Designing a minibinder against bacterial endoribonuclease YbeY, one mutant at a time

The target is endoribonuclease YbeY from bacteria, and the sequence used here is: MSNTCVINYSVPVSLNFDTELFVNYLCTSLTITNSFFEFTFVSVPAICDMHRVQLNDASETDIITFNLTEAPLSTLSGLIGDIYICPDIANHHARELNHSLDIEIQTLITHGILHILGYDDQNVADKKLMFAKQDHLVANYQ
The 69-residue minibinder that serves as the first template is: MTEEEILKNNARQVAKMIIFYYREHGLPISEDAEDILARVEEATLERKGKKVTSTFTLKDGAVLQKTAE
Every structure here is a computed model, and whether a mutant binds better or worse is likewise a computational prediction that no experiment has confirmed.

1. The first mutant carries T67I, on the binder's third strand. In the template, T67 pairs backbone to backbone with target N67, and its side chain rests against target E70. The binder bearing T67I is predicted to outperform the template, so T67I is carried forward. I67 keeps the backbone pairing with N67 but loses the E70 contact. The contacts therefore don't explain the gain; they show only that the pairing at this position survives a change of side chain.

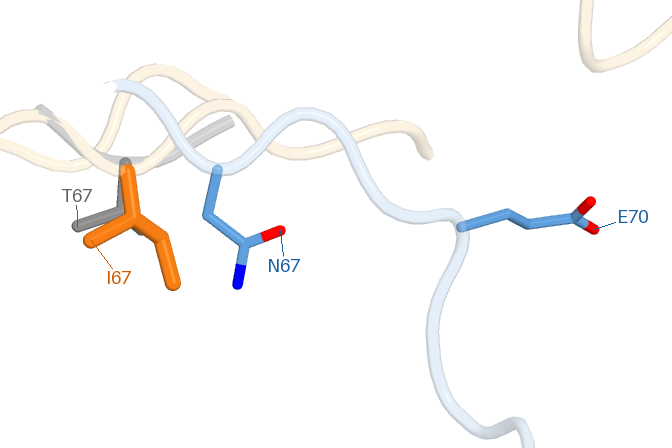
Close-up of T67I, with the old side chain in gray, the new one in orange and target residues N67 and E70 in blue. Throughout, dashed lines are the polar contacts of just the one model drawn; the text follows the consensus of the predictions, so the two can differ.

2. The next mutant combines E24I + K48P + K51R. E24, on the first helix, has no lasting contact in the template. K48 and K51, on the first two strands, only come near target Q122, with K51 also close to D120. Under E24I + K48P + K51R, the predicted affinity of this binder moves sharply downward, and the template stays as it was. R51 does form salt bridges with D120 and D121, but I24 and P48 add almost nothing, and the binder adopts a different pose. Proline fits poorly in a strand, which may contribute, though the three mutations can't be separated.

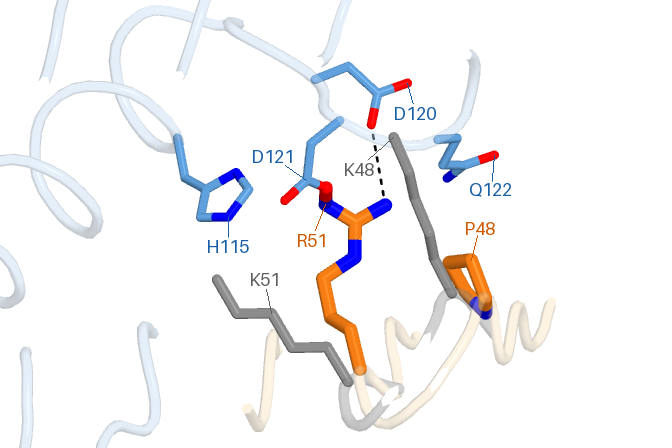
Close-up of K51R and K48P, with the old binder laid onto the new pose and target residues H115, D120, D121 and Q122 shown.

3. This mutant carries N9L + M17S + F20L + E69Q. On the binder's helix, N9 sits against target V53 and makes a backbone H-bond to Q54, M17 rests on L68, and F20 covers F36 and I80. At the end of the third strand, E69 pairs through its backbone with T65 and bonds to H115, with the acidic D120 and D121 close by. As a variant of the template, N9L + M17S + F20L + E69Q is predicted to be a far weaker binder of the target, and it is set aside. L9, L20 and Q69 keep most of the old contacts, while S17 hardly reaches L68 and binder R47 loses its contact with N56. These losses look too small to explain so large a drop, and the group gives no way to assign it.

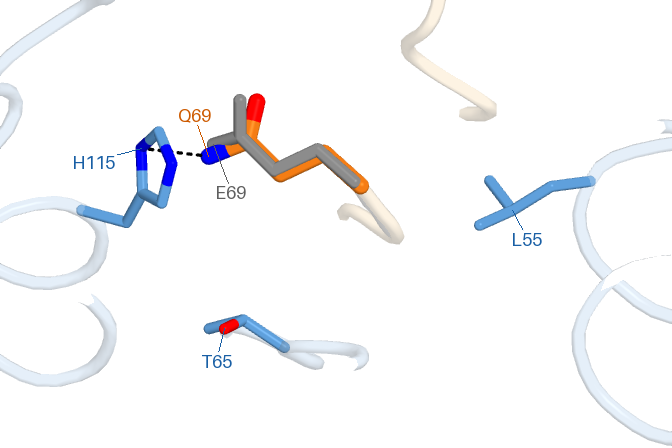
Close-up of E69Q, with target residues L55, T65 and H115 shown.

4. A68M is tested alone. A68, on the third strand, is a small residue nestled against target L55 and F66. The binder bearing A68M is predicted to underperform the template by a wide margin, so alanine stays. M68 actually touches more of the target, reaching Q54, L55, I64 and F66. But neighboring E69 loses its backbone pairing with T65 and its packing against H115, and R47 loses N56. The likely reason is size: the longer side chain seems to cost the strand more than its own contacts return.

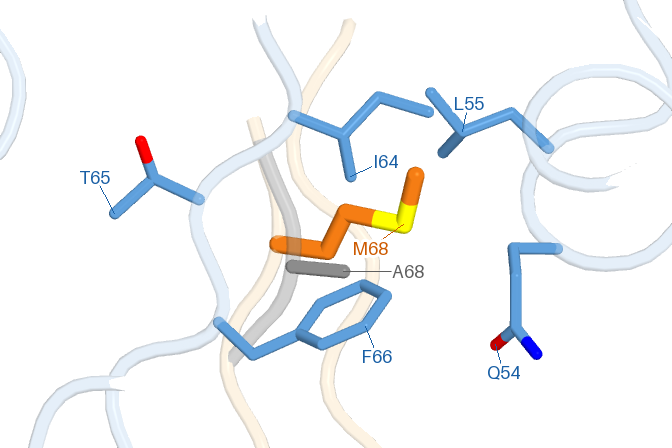
Close-up of A68M, with target residues Q54, L55, I64, T65 and F66 shown.

5. M17W + K48S + I67Y puts two large aromatic residues into the binder. M17 lies on target L68, K48 only comes near Q122, and I67 holds the backbone pairing with N67. Under M17W + K48S + I67Y, the predicted affinity of this binder moves far downward, and the template is unchanged. W17 spreads over L68, T69, E70 and L76 and bonds to the backbone of T69, while Y67 keeps its pairing and also covers N67. S48 touches nothing lasting, and K16 loses L68. The added bulk may strain the fit, but the contacts alone don't show it.

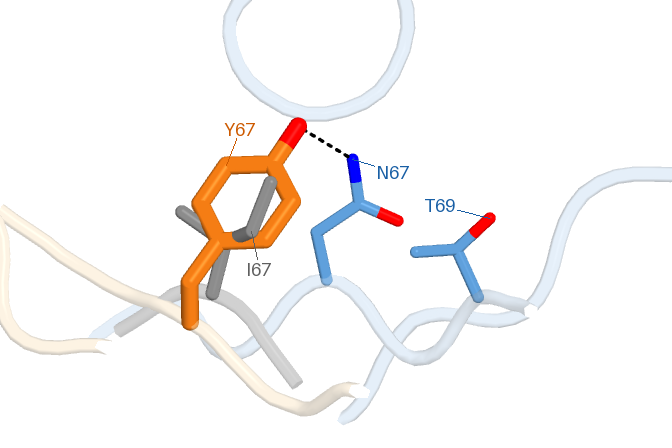
Close-up of I67Y, with target residues N67 and T69 shown.

6. Y21F + G49A + K66A trims polar groups from the binder. Y21 rests on target E70, G49 sits near Q122, and K66 bonds to Q54 while lying over F66 and L68. As a variant of the template, Y21F + G49A + K66A is predicted to be an equally effective binder of the target, and the template is kept. F21 turns to F36, L76 and I80, A49 meets Q122, and A66 only approaches N67. The pose shifts: M1 reaches V53, I6 reaches N56, and the N9 side chain bonds to the backbone of V53. In exchange, N9 loses its backbone bond to Q54, and K16 leaves F36 and L68. Gains and losses may simply cancel.

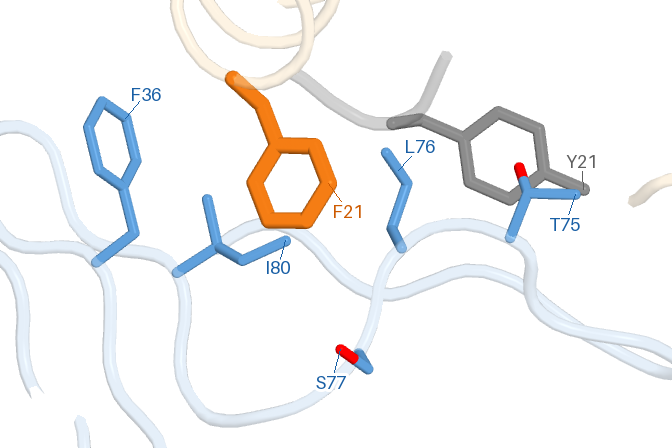
Close-up of Y21F, with the old binder laid onto the new pose and target residues F36, T75, L76, S77 and I80 shown.

7. E24D + R47L + E69D changes three charged binder residues. E24 has no lasting contact, R47 bonds to the backbone of target L55 and lies on N56, and E69 pairs with T65 and bonds to H115. The binder bearing E24D + R47L + E69D is predicted to underperform the template badly, and none of the three is kept. D24 gains a bond to the backbone of S77, but L47 loses both of the arginine's contacts, D69 loses its firm hold on T65 and H115, and N9 drops V53. Aspartate is shorter than glutamate, which probably explains the lost reach to H115, though the share of each mutation is unknown.

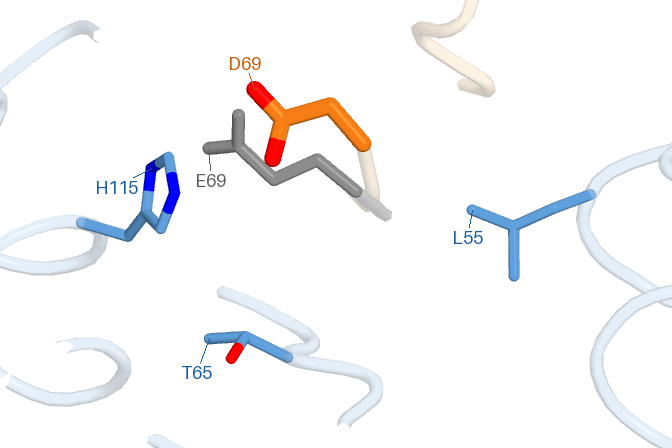
Close-up of E69D, with target residues L55, T65 and H115 shown.

8. R12K + K66Y + I67Q comes next. On the binder's helix, R12 forms salt bridges with target E38 and D82. K66 bonds to Q54 and covers F66 and L68, and I67 pairs with the N67 backbone. Under R12K + K66Y + I67Q, the predicted affinity of this binder moves far downward, and the template stands. K12 makes no lasting contact, Y66 keeps the two apolar neighbors but not the bond to Q54, and Q67 keeps its pairing. K16 also leaves F36, and Y21 leaves E70. Losing two salt bridges to acidic residues is a plausible cost, but the mutations were not tested apart.

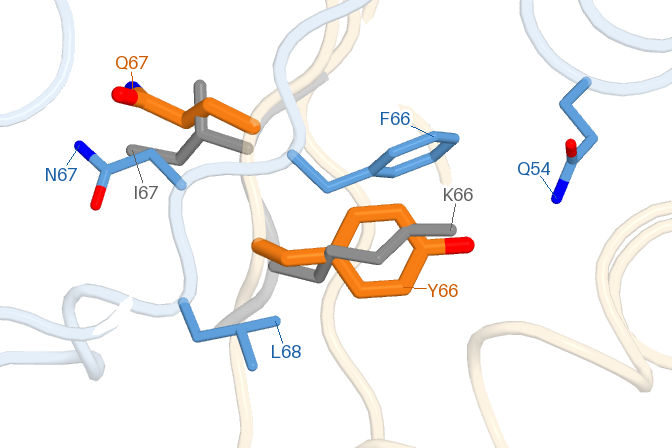
Close-up of K66Y and I67Q, with target residues Q54, F66, N67 and L68 shown.

9. F20R + K50Y + V52L touches both the helix and the strands of the binder. F20 covers target F36 and I80, K50 lies near L55, D121 and Q122, and V52 rests on L55. As a variant of the template, F20R + K50Y + V52L is predicted to be a much weaker binder of the target, and it is dropped. The model doesn't settle on a trustworthy placement for this mutant, so there are no new contacts to interpret and no basis for blaming any one mutation.

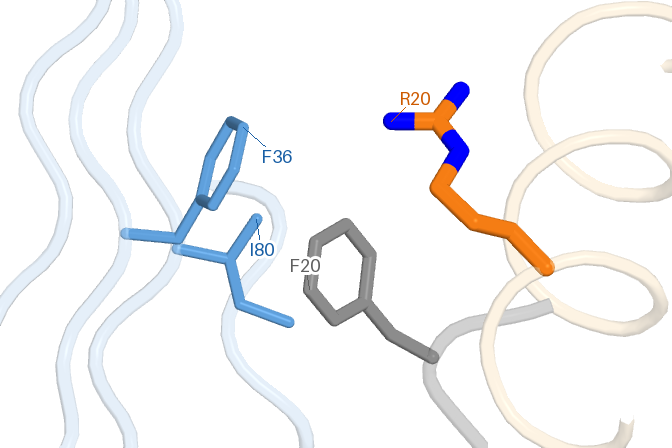
Close-up of F20R, with the variant laid onto the earlier design's pose and target residues F36 and I80 shown.

10. E24R + K66A + E69Q changes the charge at three binder positions. E24 has no lasting contact, K66 bonds to target Q54 and lies on F66 and L68, and E69 pairs with T65 and bonds to H115 near D120 and D121. The binder bearing E24R + K66A + E69Q is predicted to outperform the template, so all three join T67I in the new one. R24 now lies against T4, V6 and F36, A66 only nears N67, and Q69 keeps T65 and its packing on H115 but not the side-chain bond. The pose shifts so that M1 meets V53, I6 meets N56, and the N9 side chain bonds to the V53 backbone, while K16 loses F36 and its salt bridge to E38. Removing a negative charge near two aspartates may help, but E69Q is not isolated here.

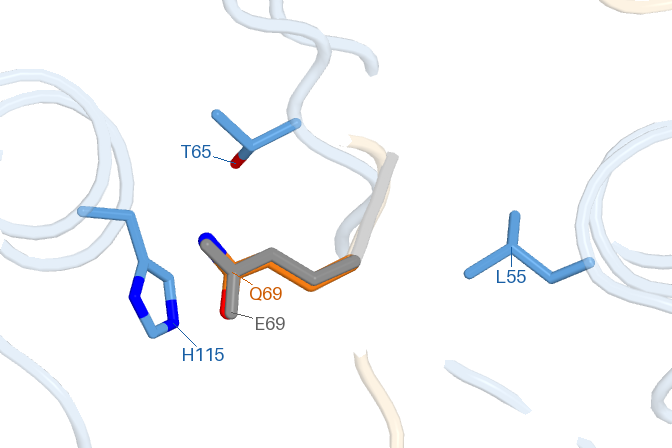
Close-up of E69Q, with target residues L55, T65 and H115 shown.

11. N9L now appears alone. In the new template, the N9 side chain bonds to the backbone of target V53 and packs against that residue. Under N9L, the predicted affinity of this binder moves downward, and asparagine stays. L9 covers V53 and Q54 and makes a backbone H-bond to Q54, and the shifted pose lets Q13 and K16 reach L68 and K16 pair with E38. But M1 loses V53, I6 loses N56, and N10 loses its bond to the Q54 backbone. An apolar leucine side chain can't replace the asparagine's H-bond, which is a likely part of the cost.

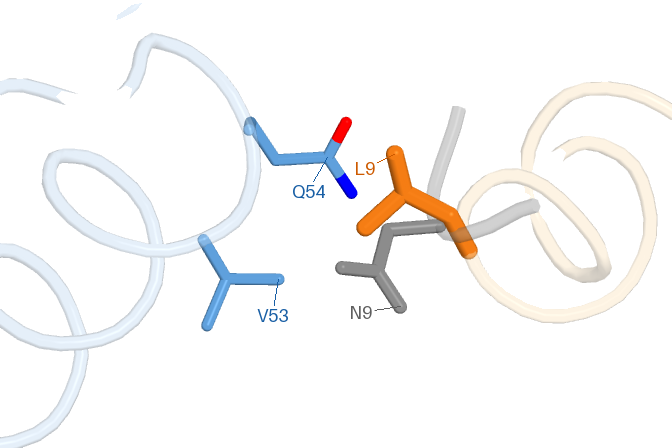
Close-up of N9L, with target residues V53 and Q54 shown.

12. R24Y + H25L + K51L swaps three basic binder residues for less polar ones. R24 lies on target T4, V6 and F36, H25 also touches F36, and K51 only nears D120 and Q122. As a variant of the template, R24Y + H25L + K51L is predicted to be an equally effective binder of the target, so the template is retained. Y24 and L25 keep the same neighbors, and L51 still only approaches Q122. I6 reaches Q54, N10 and Q13 bond to it, and Y22 leaves L76. The patch around F36 is largely apolar, which probably explains why tyrosine and leucine are tolerated there.

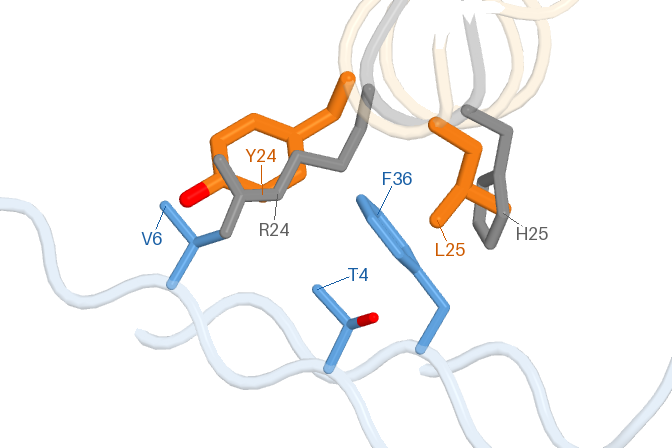
Close-up of R24Y and H25L, with target residues T4, V6 and F36 shown.

13. Y21T + A66S + A68T + Q69T brings in small polar residues. Y21 covers target F36, L76 and I80 and bonds to the S77 backbone. A66 nears N67, A68 rests on L55 and F66, and Q69 pairs with T65 and lies on H115. The binder bearing Y21T + A66S + A68T + Q69T is predicted to underperform the template by a wide margin, and it is not adopted. T21 keeps only F36. S66 bonds to Q54, and T68 meets H51, L55 and I64, but T69 now pairs with I63 instead of T65, and N9 loses V53 as the pose shifts. Threonine is too small to fill in for tyrosine, a probable but not isolated part of the loss.

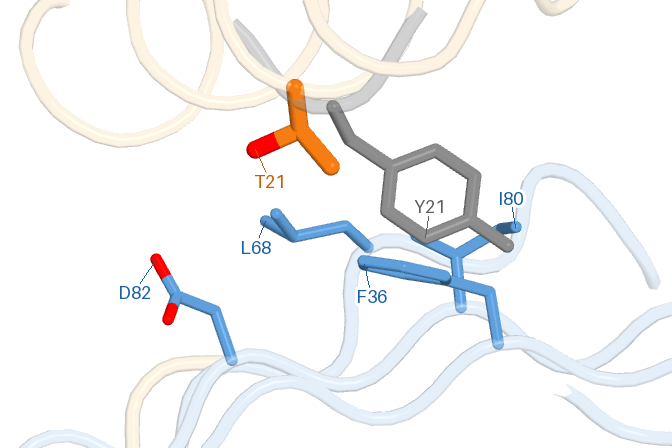
Close-up of Y21T, with the old binder laid onto the new pose and target residues F36, L68, I80 and D82 shown.

14. F20R returns, this time alone. F20 sits on the binder's helix, against target F36 and E38. Under F20R, the predicted affinity of this binder does not move, and the template keeps its phenylalanine. R20 still lies on F36 and E38 and adds salt bridges with E38 and D82, while Y21 gains a bond to S77. Arginine's charge suits the two acidic residues, and that gain may be offset by the loss of an aromatic ring beside F36.

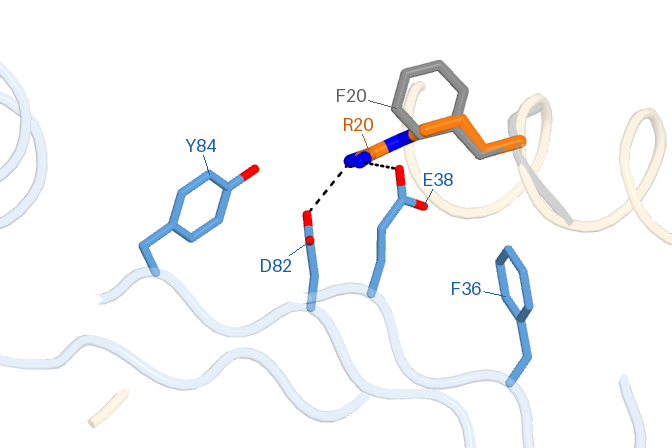
Close-up of F20R, with target residues F36, E38, D82 and Y84 shown.

15. K16V + A62L + I67L adds apolar bulk to the binder. K16 has no lasting contact in this template, A62 comes near target E70, A71 and P72, and I67 pairs with the N67 backbone. As a variant of the template, K16V + A62L + I67L is predicted to be a weaker binder of the target, and it goes no further. V16 now covers F36 and L68, L62 lies on E70, and L67 keeps the pairing. The pose shifts: R12 gains salt bridges with E38 and D82, but M1, I6 and the N9 side chain lose their contacts with V53 and N56. An apolar leucine against a charged glutamate is a poor match and may contribute.

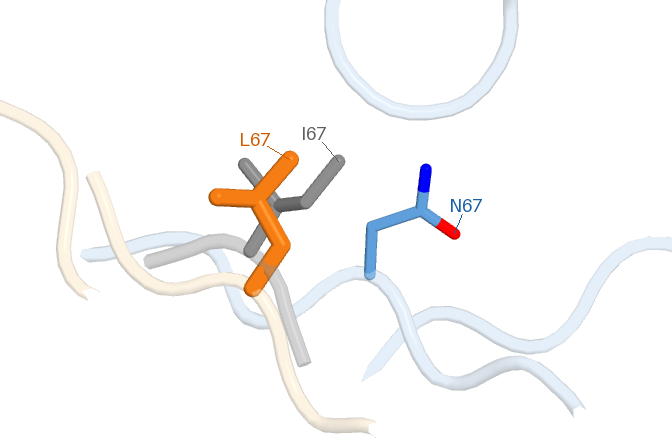
Close-up of I67L, with target residue N67 shown.

16. E3S + M17A + F20M + R47F alters the helix and the first strand of the binder. E3 touches nothing lasting. M17 covers target F66, L68, I80, G81 and D82, F20 lies on F36 and E38, and R47 bonds to the L55 backbone. The binder bearing E3S + M17A + F20M + R47F is predicted to outperform the template, and all four mutations are carried forward. S3 remains free of contacts and A17 only nears L68, while M20 rests on F36 and I80 and F47 on N56. In the shifted pose, N10 and Q13 both bond to Q54 and Q13 lies on L68, though M1, I6 and N9 give up contacts. The smaller alanine may make room for this pose, but the group doesn't isolate it.

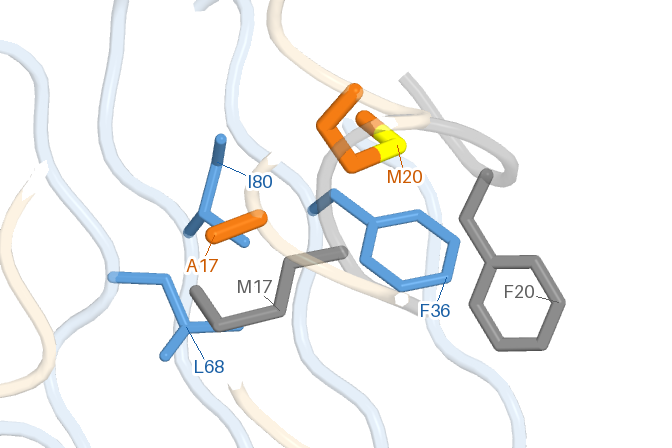
Close-up of M17A and F20M, with the old binder laid onto the new pose and target residues F36, L68 and I80 shown.

17. Q13N + Y21F + R24H + V52T acts on four contact positions of the new template. Q13 bonds to target Q54, D82 and Y84 and lies on F66 and L68. Y21 rests on E70, R24 bonds to the backbones of N34 and G78, and V52 packs against L55. Under Q13N + Y21F + R24H + V52T, the predicted affinity of this binder moves far downward, and the template is unchanged. N13 keeps only Q54, F21 turns to P72, L76 and I80, H24 moves to T4 and F36, and T52 has only a loose hold near L55. N10 and H25 also lose H-bonds. Asparagine is shorter than glutamine, which probably explains the contacts lost at position 13, though not necessarily the whole drop.

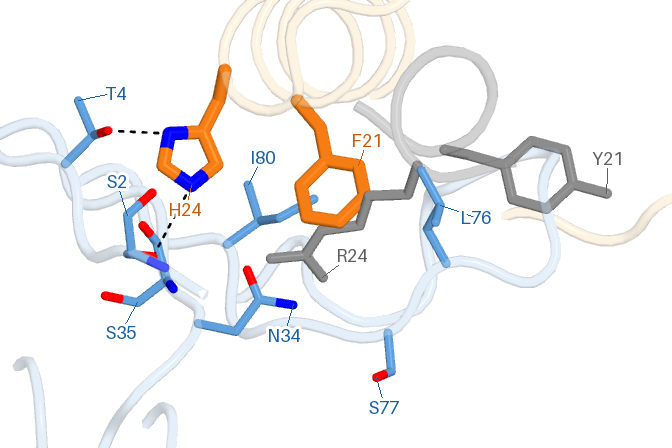
Close-up of R24H and Y21F, with the old binder laid onto the new pose and target residues S2, T4, N34, S35, L76, S77 and I80 shown.

18. Q13K + R24S + L64K + Q65F revisits two of those positions and adds two on the third strand. Q13 and R24 hold the contacts just described, while L64 only nears target E70 and Q65 only nears N67 and L68. As a variant of the template, Q13K + R24S + L64K + Q65F is predicted to be a much weaker binder of the target, and it is discarded. The modelled placement is too uncertain to read, so the contacts can't say which mutation matters most.

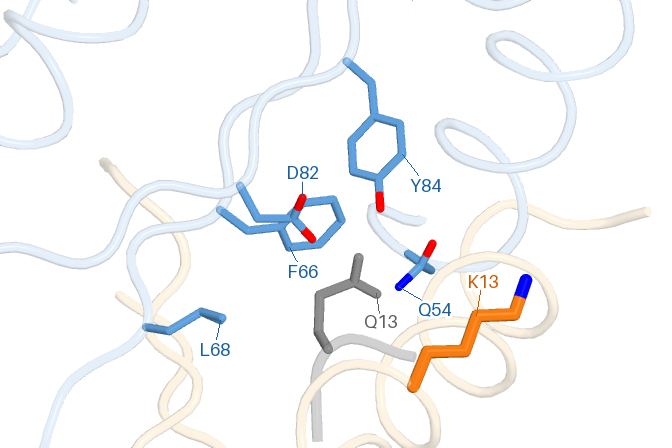
Close-up of Q13K, with the variant laid onto the earlier design's pose and target residues Q54, F66, L68, D82 and Y84 shown.

19. N9S + Q13M + K48P + A66V mixes polar and apolar changes. N9 packs against target V53, Q13 holds its H-bonds to Q54, D82 and Y84, K48 nears Q122, and A66 nears N67 and L68. The binder bearing N9S + Q13M + K48P + A66V is predicted to underperform the template by a wide margin, so the template stands. S9 only skims V53 and Q54, M13 keeps F66 alone, P48 changes little, and V66 gains F66 and L68. N10 loses Q54 and F47 loses N56. Methionine can't supply the glutamine's side-chain H-bonds, a likely part of the cost in this group.

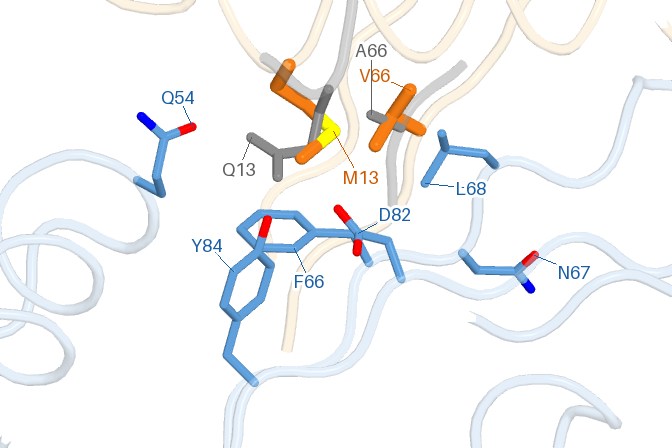
Close-up of Q13M and A66V, with target residues Q54, F66, N67, L68, D82 and Y84 shown.

The best design overall is the one from mutant 16, which carries E3S + M17A + F20M + E24R + R47F + K66A + T67I + E69Q and is predicted to bind far better than the starting binder: MTSEEILKNNARQVAKAIIMYYRRHGLPISEDAEDILARVEEATLEFKGKKVTSTFTLKDGAVLQAIAQ

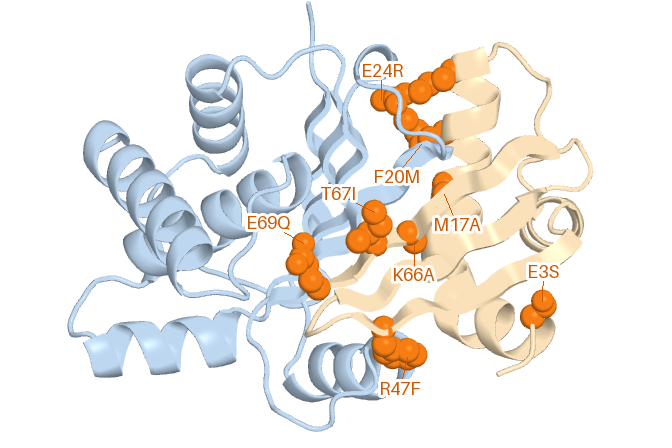
The whole final complex, with the target in pale blue, the binder in pale orange and the side chains that differ from the start as orange spheres.

What this target wants from a binder, as far as the predictions go, is a helix with well-placed polar groups beside a strand with small side chains. On the helix, they favor glutamine at position 13, where it bonds to target Q54, D82 and Y84; asparagine, lysine and methionine all appear only in much weaker groups. Asparagine suits position 9, since leucine alone is weaker. Position 20 is more forgiving beside F36: methionine belongs to the best design, and arginine alone matched phenylalanine. Position 24 favors a side chain with reach, arginine or perhaps tyrosine, and K16 can pair with the acidic E38 and D82.

On the third strand, the predictions favor alanine at 68, where methionine alone is costly. At 67 the backbone pairing with N67 persists through every side chain modelled, yet only isoleucine improved on its predecessor. Position 69 favors glutamine, long enough to lie on H115 without adding negative charge near D120 and D121, though its benefit was never isolated. Valine at 52 and phenylalanine at 47 add smaller contacts with L55 and N56.

The predictions advise against extra bulk on the third strand, short replacements at 13 and 69, and proline at 48, which appears only in much weaker groups. They also warn against counting contacts: several mutants touch more of the target and are still expected to bind it less well.